The binder covers a patch of a bacterial four-helix bundle protein, made up of the N-terminal segment, a loop between helices and the aromatic-rich helical surface beside it. The binder is a nanobody, numbered sequentially along its chain rather than by an antibody scheme. All structures and binding effects here are computed and would need experiments to confirm them.

Target: MELRGYKDLIVWQKSMDLVKFVYKITDQLPKQEQFVLTSQMLRAAISIPSNIAEGWSRNRKLEFIRFFEMAYASSSELETQLLICKDRYTKIDYNQALNLIVEIQKMLSKMIQNQKLNSNY

Starting nanobody: QVQLQESGGGLVQAGGSLRLSCAASAALDDLVLIGWYRQAPGKERAAAAAAFFFGGTYAADSVKGRFTISRDNAKNTVYLQMNSLKPEDTAVYYCAAITFEGPREYYWGQGTQVTVSS

Computed backbone of the complex, before any changes:
Amino acid sequence: MELRGYKDLIVWQKSMDLVKFVYKITDQLPKQEQFVLTSQMLRAAISIPSNIAEGWSRNRKLEFIRFFEMAYASSSELETQLLICKDRYTKIDYNQALNLIVEIQKMLSKMIQNQKLNSNY
Amino acid sequence: QVQLQESGGGLVQAGGSLRLSCAASAALDDLVLIGWYRQAPGKERAAAAAAFFFGGTYAADSVKGRFTISRDNAKNTVYLQMNSLKPEDTAVYYCAAITFEGPREYYWGQGTQVTVSS
């Protein structure tokens, strides 16, 4: 695969996989969660690759980094929502999504940290 | 604007090794990626190997295990170590980079010829 844009970023590819796993989880939730856990978890999940893609399109290094920080924040929101969901719906498998969030967070954190050397933004 | 200058190409026997260099006019930490594309005769230019700002690397399936990309930040230079070379590795190798600042477009070097003989 050629390096042509944000789709070639491993963190974007893994965040797209995370969206698929979150859909698999929310598909198992009852209808009463449609406007609560289902909508909130999907919004947070979709925001992760969306912010990565938008950061790629920015012409300024600091803006690039800011969108990656927003992707990280969305991953923390989703992680919290998955833990809430897990406590209430214990028979669903959350392991693939939670493991992938940790992997994505490590990648985003490294990217953000490496670009903040000796500066405050 | 980033200027990229390749060196290290040449003629080598199959099974041999070669090391390409690409000197960048900008600090490597100002690059989203830097790497190598190659164009074999009659074919389209394709990615061979790249290094990303987050420390990861890419290698095309055809070169995995044989080509290794590395960097020297002090010299603003990346290297492509090519081992176990095959005739199908014959191509013009182009250094390519994308910057953090400015448009997300590739900056290209002039290319260096690598020829692998049987």

At the start, the nanobody's CDR2 phenylalanines lie against target L3, L9, F64, F68, M111 and Q115. CDR1 reaches target W56, K61 and F64, while CDR3 follows the loop at target R58 to R60. Each mutant is compared with the parent sequence, meaning the best design up to that point.

## R104Q

Binder R104 in CDR3 packs against target W56 and F64 and hydrogen-bonds to the backbone of W56 and R58. With glutamine here, predicted affinity is lower. The mutant cannot be placed reliably, so its contacts are unknown, but a shorter, neutral side chain may be unable to reach and satisfy those backbone carbonyls.

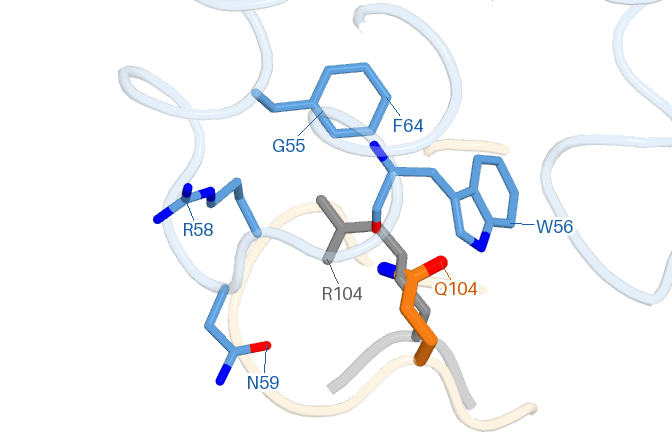
R104Q laid onto the parent's pose near target W56, R58 and F64, with the old side chain gray, the new one orange and target residues blue. In every panel, a dashed line is a polar contact in that particular model; the description keeps to bonds found in a majority of the models.

## Y58P

Binder Y58 in CDR2 only grazes target M1 and L3. The swap to proline is predicted to strengthen binding, and it joins the parent sequence. Proline makes no lasting contact itself. Binder F54 gains target F64 and binder I98 gains target L3, while binder Y37, F52 and F53 each lose a contact. Proline may reshape CDR2, but this mixed exchange does not explain the gain.

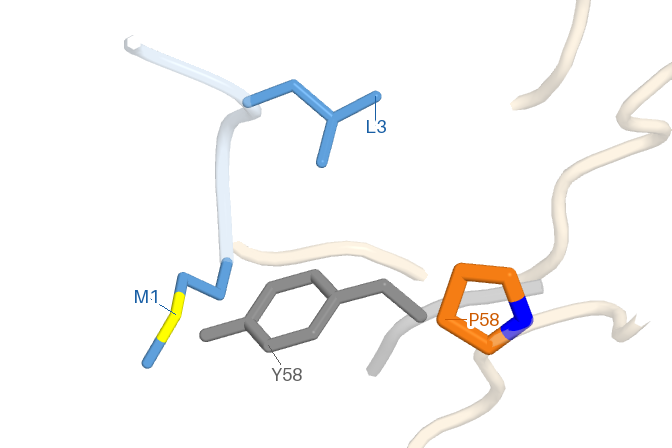
Y58P beside target M1 and L3.

## V32K

Binder V32 in CDR1 rests on target W56 and is swapped for lysine. Computed binding goes down. The lysine packs on target W56 and F64 and hydrogen-bonds to the backbone of W56 and R58, but the nanobody shifts. Binder F100 leaves target Q115, and binder E101 leaves target R60 and K61. In this parent, the new bonds seem to cost too much of CDR3's hold.

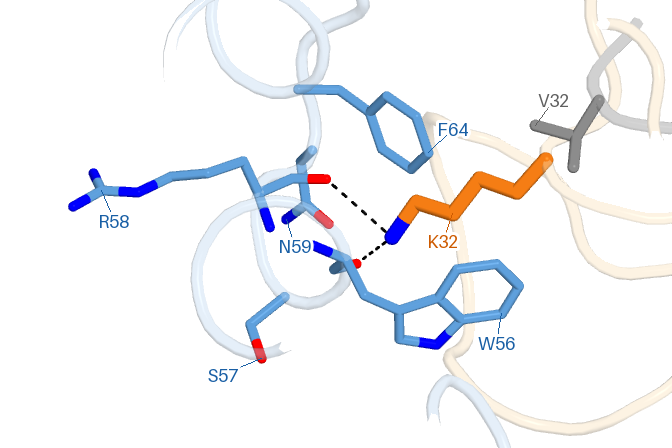
V32K near target W56, R58 and F64.

## F54H

Binder F54 in CDR2 lies against target L9, F64, F68 and M111. Histidine in its place is predicted to be harmful. It keeps only M111, suggesting that it gives up hydrophobic packing without finding a polar partner in return.

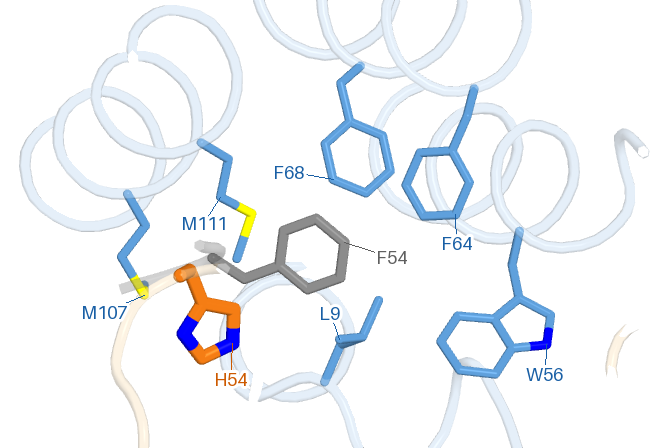
F54H among target L9, F64, F68 and M111.

## F53V

In this parent, binder F53 in CDR2 just brushes target M111, N114 and Q115. The predicted effect of valine is negative. It has no consistent target contact, and binder D29 loses its hold on target N118. The ring may help position neighboring loops, since its direct contacts alone hardly account for the drop.

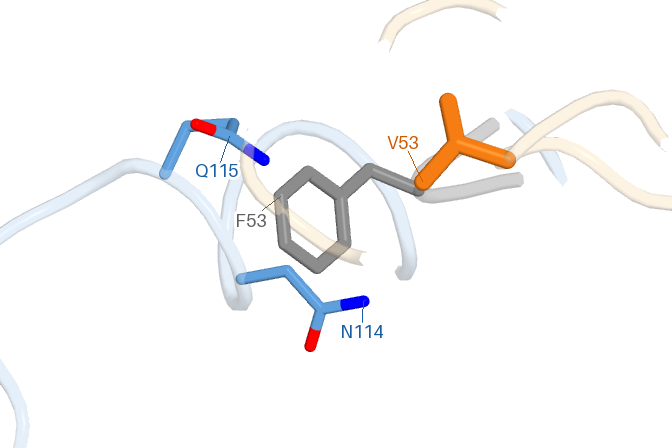
F53V near target N114 and Q115.

## Y106F

Binder Y106 in CDR3 packs against target E2 and L3 and hydrogen-bonds to the L3 backbone. Removing its hydroxyl is predicted to weaken binding. Phenylalanine still meets L3 but loses E2 and the hydrogen bond, which points to the hydroxyl as a tether for the target's N-terminus.

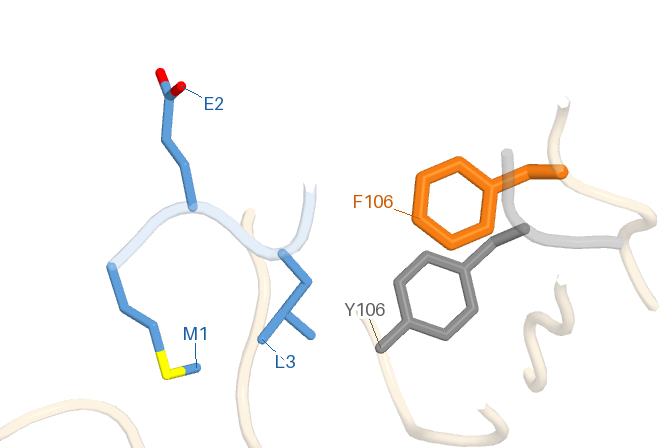
Y106F beside target M1, E2 and L3.

## Y106W

The same tyrosine, with its contacts to target E2 and L3, now becomes tryptophan. Predicted affinity is lower. As with phenylalanine, only the L3 packing survives. The indole can donate a hydrogen bond, but probably not from where the hydroxyl sits.

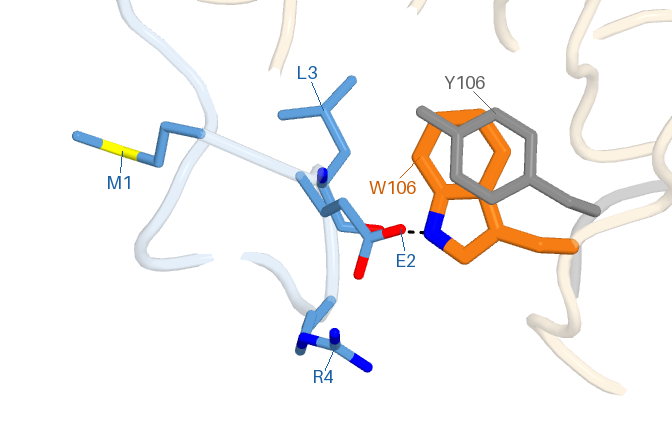
Y106W beside target E2, L3 and R4.

## F54D

Aspartate replaces binder F54, the ring that contacts target L9, F64, F68 and M111. Computed binding goes up sharply, and the swap is carried forward. D54 packs against target L9, I10 and M111 and hydrogen-bonds to the backbone of I10 and V11. Binder A47 also gains a backbone bond to target M1.

Backbone NH groups at the start of a helix often lack partners, and a short carboxylate suits them well. D54 probably caps the target helix in this way, even though the surrounding side chains are hydrophobic.

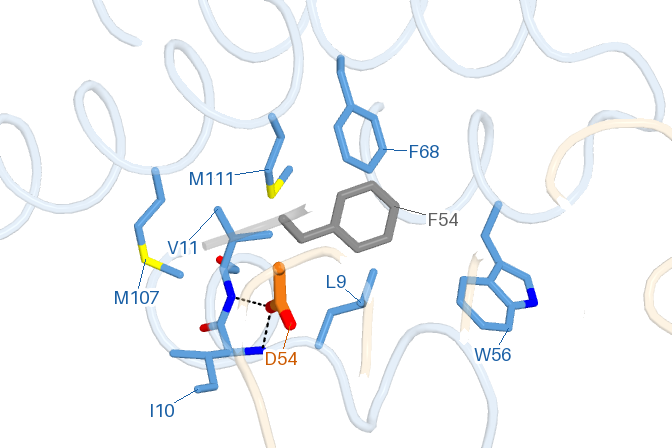
F54D near target L9, I10, V11 and M111.

## D54L

Binder D54, bonded to the backbone of target I10 and V11, is swapped for leucine. Predicted affinity is far lower. Leucine touches target K110 and M111 but makes neither bond, and the salt bridge from binder D30 to target K61 disappears. The two side chains have similar shapes, so the carboxylate is probably what matters.

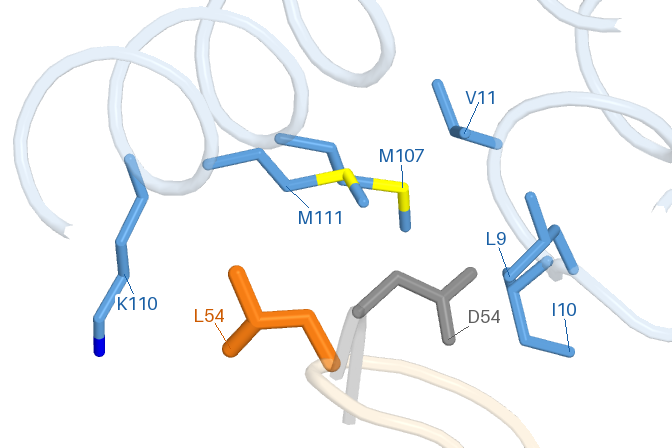
D54L near target I10, V11, K110 and M111.

## D29Q

Binder D29 in CDR1 hydrogen-bonds to target Q115 through its own backbone. Glutamine is predicted to be harmless but no better, so the parent stays. The bond persists, as suits an interaction that needs no particular side chain, and added packing on target N118 brings no evident benefit.

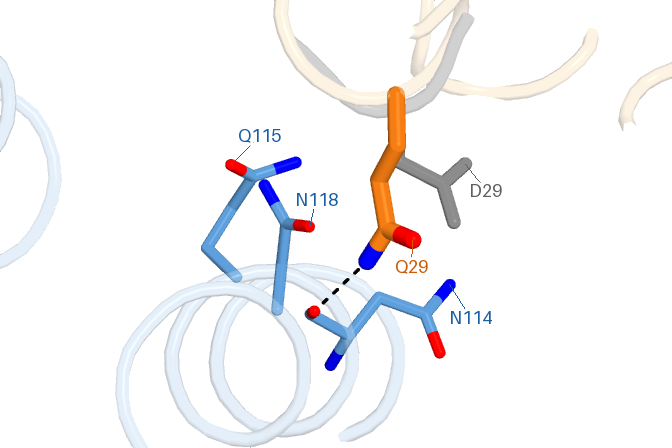
D29Q beside target Q115 and N118.

## A59D

Binder A59 in CDR2 makes only glancing contact with target M1. With aspartate, computed binding is essentially unchanged, and alanine is kept. The contact remains marginal, so the new charge probably faces solvent.

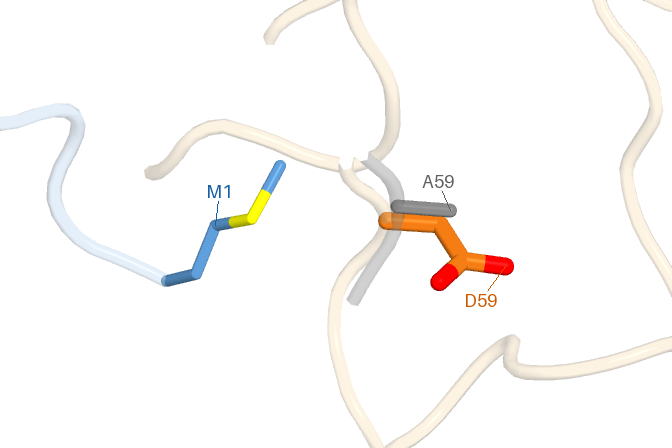
A59D beside target M1.

## G102T

Binder G102 in CDR3 forms a backbone-to-backbone hydrogen bond with target N59. The swap to threonine is predicted to be harmful. That bond goes, and neighboring binder E101 loses its packing on target R60, although it gains a salt bridge to K61. A side chain may prevent the close approach or backbone shape that glycine allows.

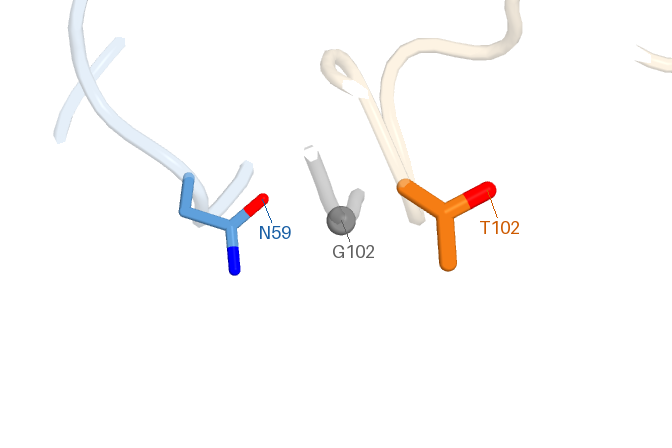
G102T beside target N59.

## V32K with D54 present

Binder V32, which now packs on target W56 and F64, is again swapped for lysine. The predicted effect is positive, and K32 enters the parent sequence. It packs on W56 and takes over the bonds to the W56 and R58 backbone that binder R104 was making. Binder D30 gains a hydrogen bond to target N118, and binder G102 adds one to target N59.

The parents of the two V32K mutants differ only by F54D. The aspartate may anchor the nanobody so that lysine reaches these carbonyls without dislodging CDR3.

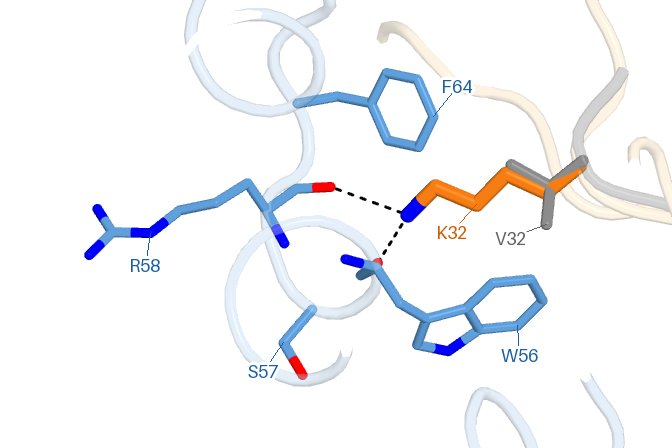
V32K in the D54 parent, near target W56, R58 and F64.

## F100S

Binder F100 in CDR3 sits against target F64 and Q115. With serine, computed binding goes down. Serine still touches F64 and hydrogen-bonds to Q115, but binder D29 and D30 lose their bonds to target N118, and binder G102 loses one to target N59. The broad ring probably braces this region better than a small polar group can.

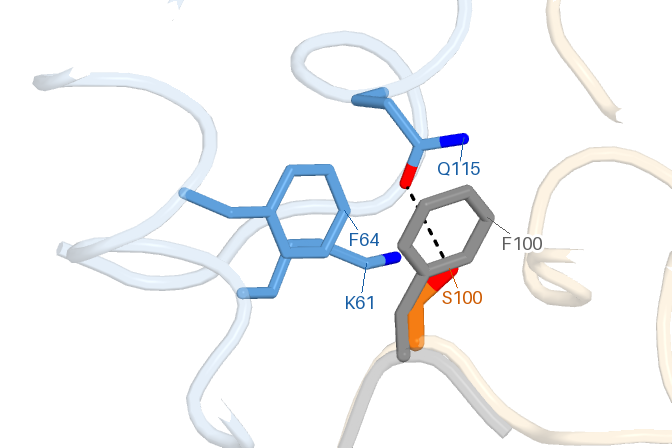
F100S near target K61, F64 and Q115.

## G102L

Leucine replaces binder G102, whose backbone is hydrogen-bonded to target N59. This is predicted to weaken binding greatly. Leucine packs on N59, but those bonds vanish, as do CDR1's bonds to target N118. Together with threonine, this suggests that the loop needs glycine to bring its backbone against the target.

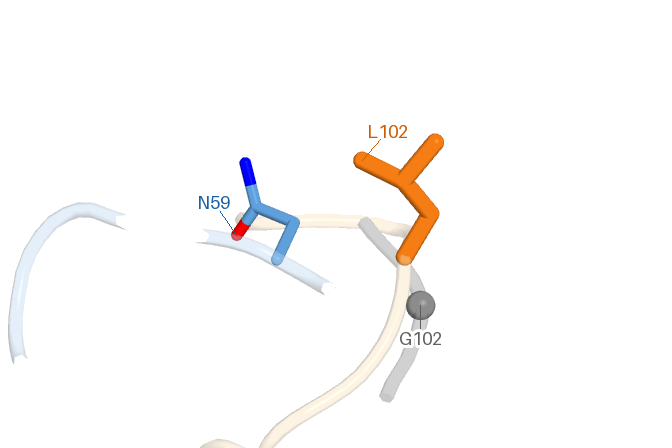
G102L beside target N59.

## D30E

Binder D30 in CDR1 forms a salt bridge with target K61 and a hydrogen bond with N118. The predicted effect of glutamate is neutral, and the parent is retained. E30 loses the bridge and only skims N118, while binder D29 gains a hydrogen bond to that residue. These interactions at the rim seem replaceable.

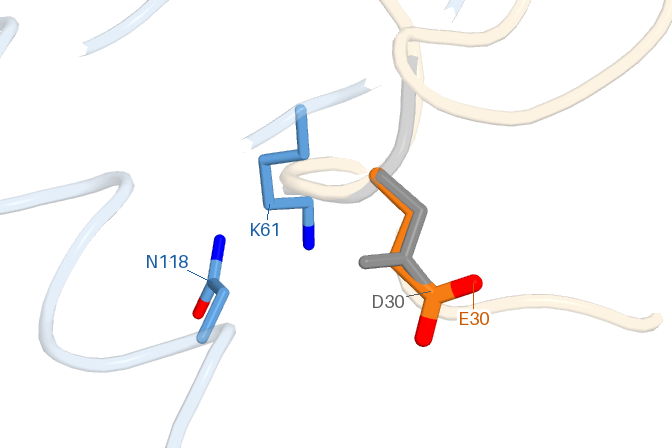
D30E near target K61 and N118.

## D54L with K32 present

Leucine is tried again at binder D54, which here packs on target L9 and M111 and bonds to the I10 backbone. Computed binding falls steeply. The nanobody moves, L54 makes only a backbone hydrogen bond to target N114, and CDR1 loses bonds to target Q115 and N118. This supports the idea that the aspartate holds the whole pose in place.

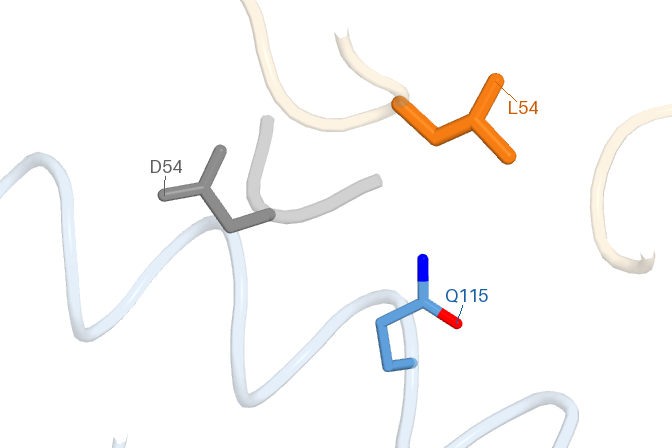
D54L near target Q115, with the parent binder laid onto the mutant's pose.

## F52M

Binder F52 in CDR2 lies against target D8, L9 and W56. Methionine leaves predicted affinity about the same and is not adopted. It touches the same residues, so hydrophobic bulk appears sufficient here, with or without a ring.

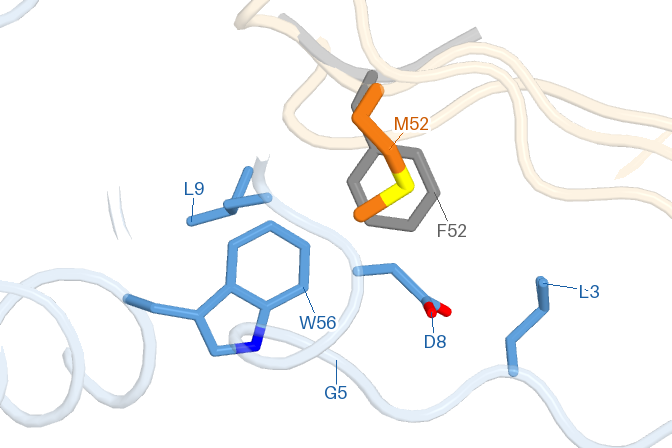
F52M among target D8, L9 and W56.

## F100Q

Binder F100, packed against target F64 and Q115, becomes glutamine. The swap is predicted to be very harmful. Like serine, glutamine touches F64 and hydrogen-bonds to Q115, while bonds from binder D29 to target N118 and from binder G102 to target N59 are lost. A polar bond again seems a poor substitute for the ring, though the contacts do not explain the size of this drop.

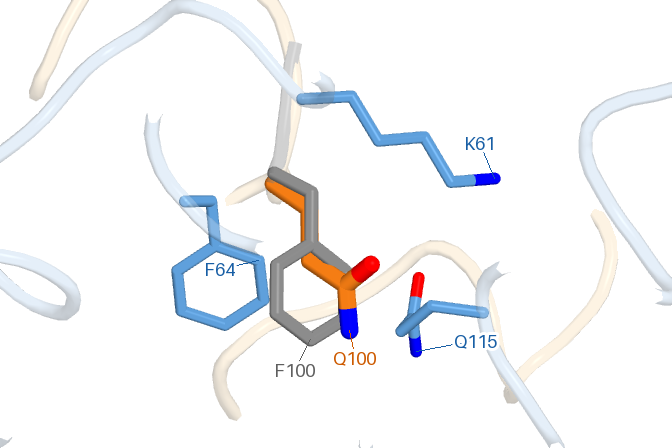
F100Q near target K61, F64 and Q115.

## The resulting design and what the target favors

The best design carries V32K/F54D/Y58P. Its predicted affinity is far higher than that of the starting nanobody, and its interface is modelled with confidence.

Final nanobody: QVQLQESGGGLVQAGGSLRLSCAASAALDDLKLIGWYRQAPGKERAAAAAAFFDGGTPAADSVKGRFTISRDNAKNTVYLQMNSLKPEDTAVYYCAAITFEGPREYYWGQGTQVTVSS

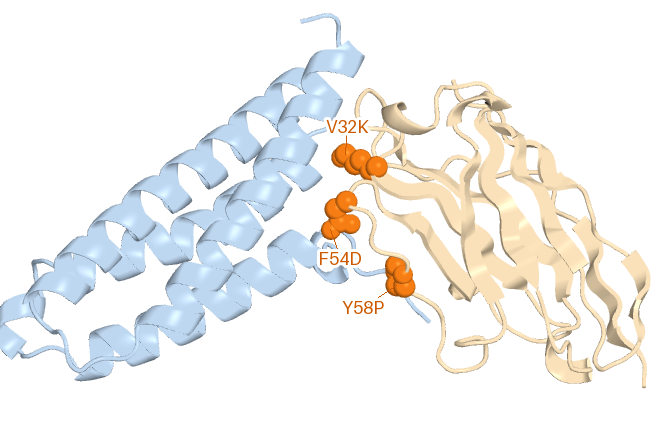
The final complex, with the target pale blue, the binder pale orange and the side chains that differ from the start shown as orange spheres.

The predictions favor a binder that satisfies the target's exposed backbone around a hydrophobic center. The clearest preference is for aspartate at binder position 54, facing the helix start at target I10. With that in place, lysine at 32 suits the carbonyls of target W56 and R58. Glycine at 102 lets the backbone pair with target N59, and proline at 58 is favored for reasons that remain unclear.

In the center, the models favor phenylalanine at binder 100 against target F64 and Q115, and at 53, which ends up on target L9, W56, F64, F68 and M111. Position 52 accepts phenylalanine or methionine. Binder R104 and Y106 are worth keeping, although both were tested only in early parents and Y106 is outside the final interface. Positions 29, 30 and 59 tolerate the swaps tried.

The predictions argue against leucine or histidine at binder 54, polar replacements at 100, added bulk at 102, and lysine at 32 without the aspartate at 54.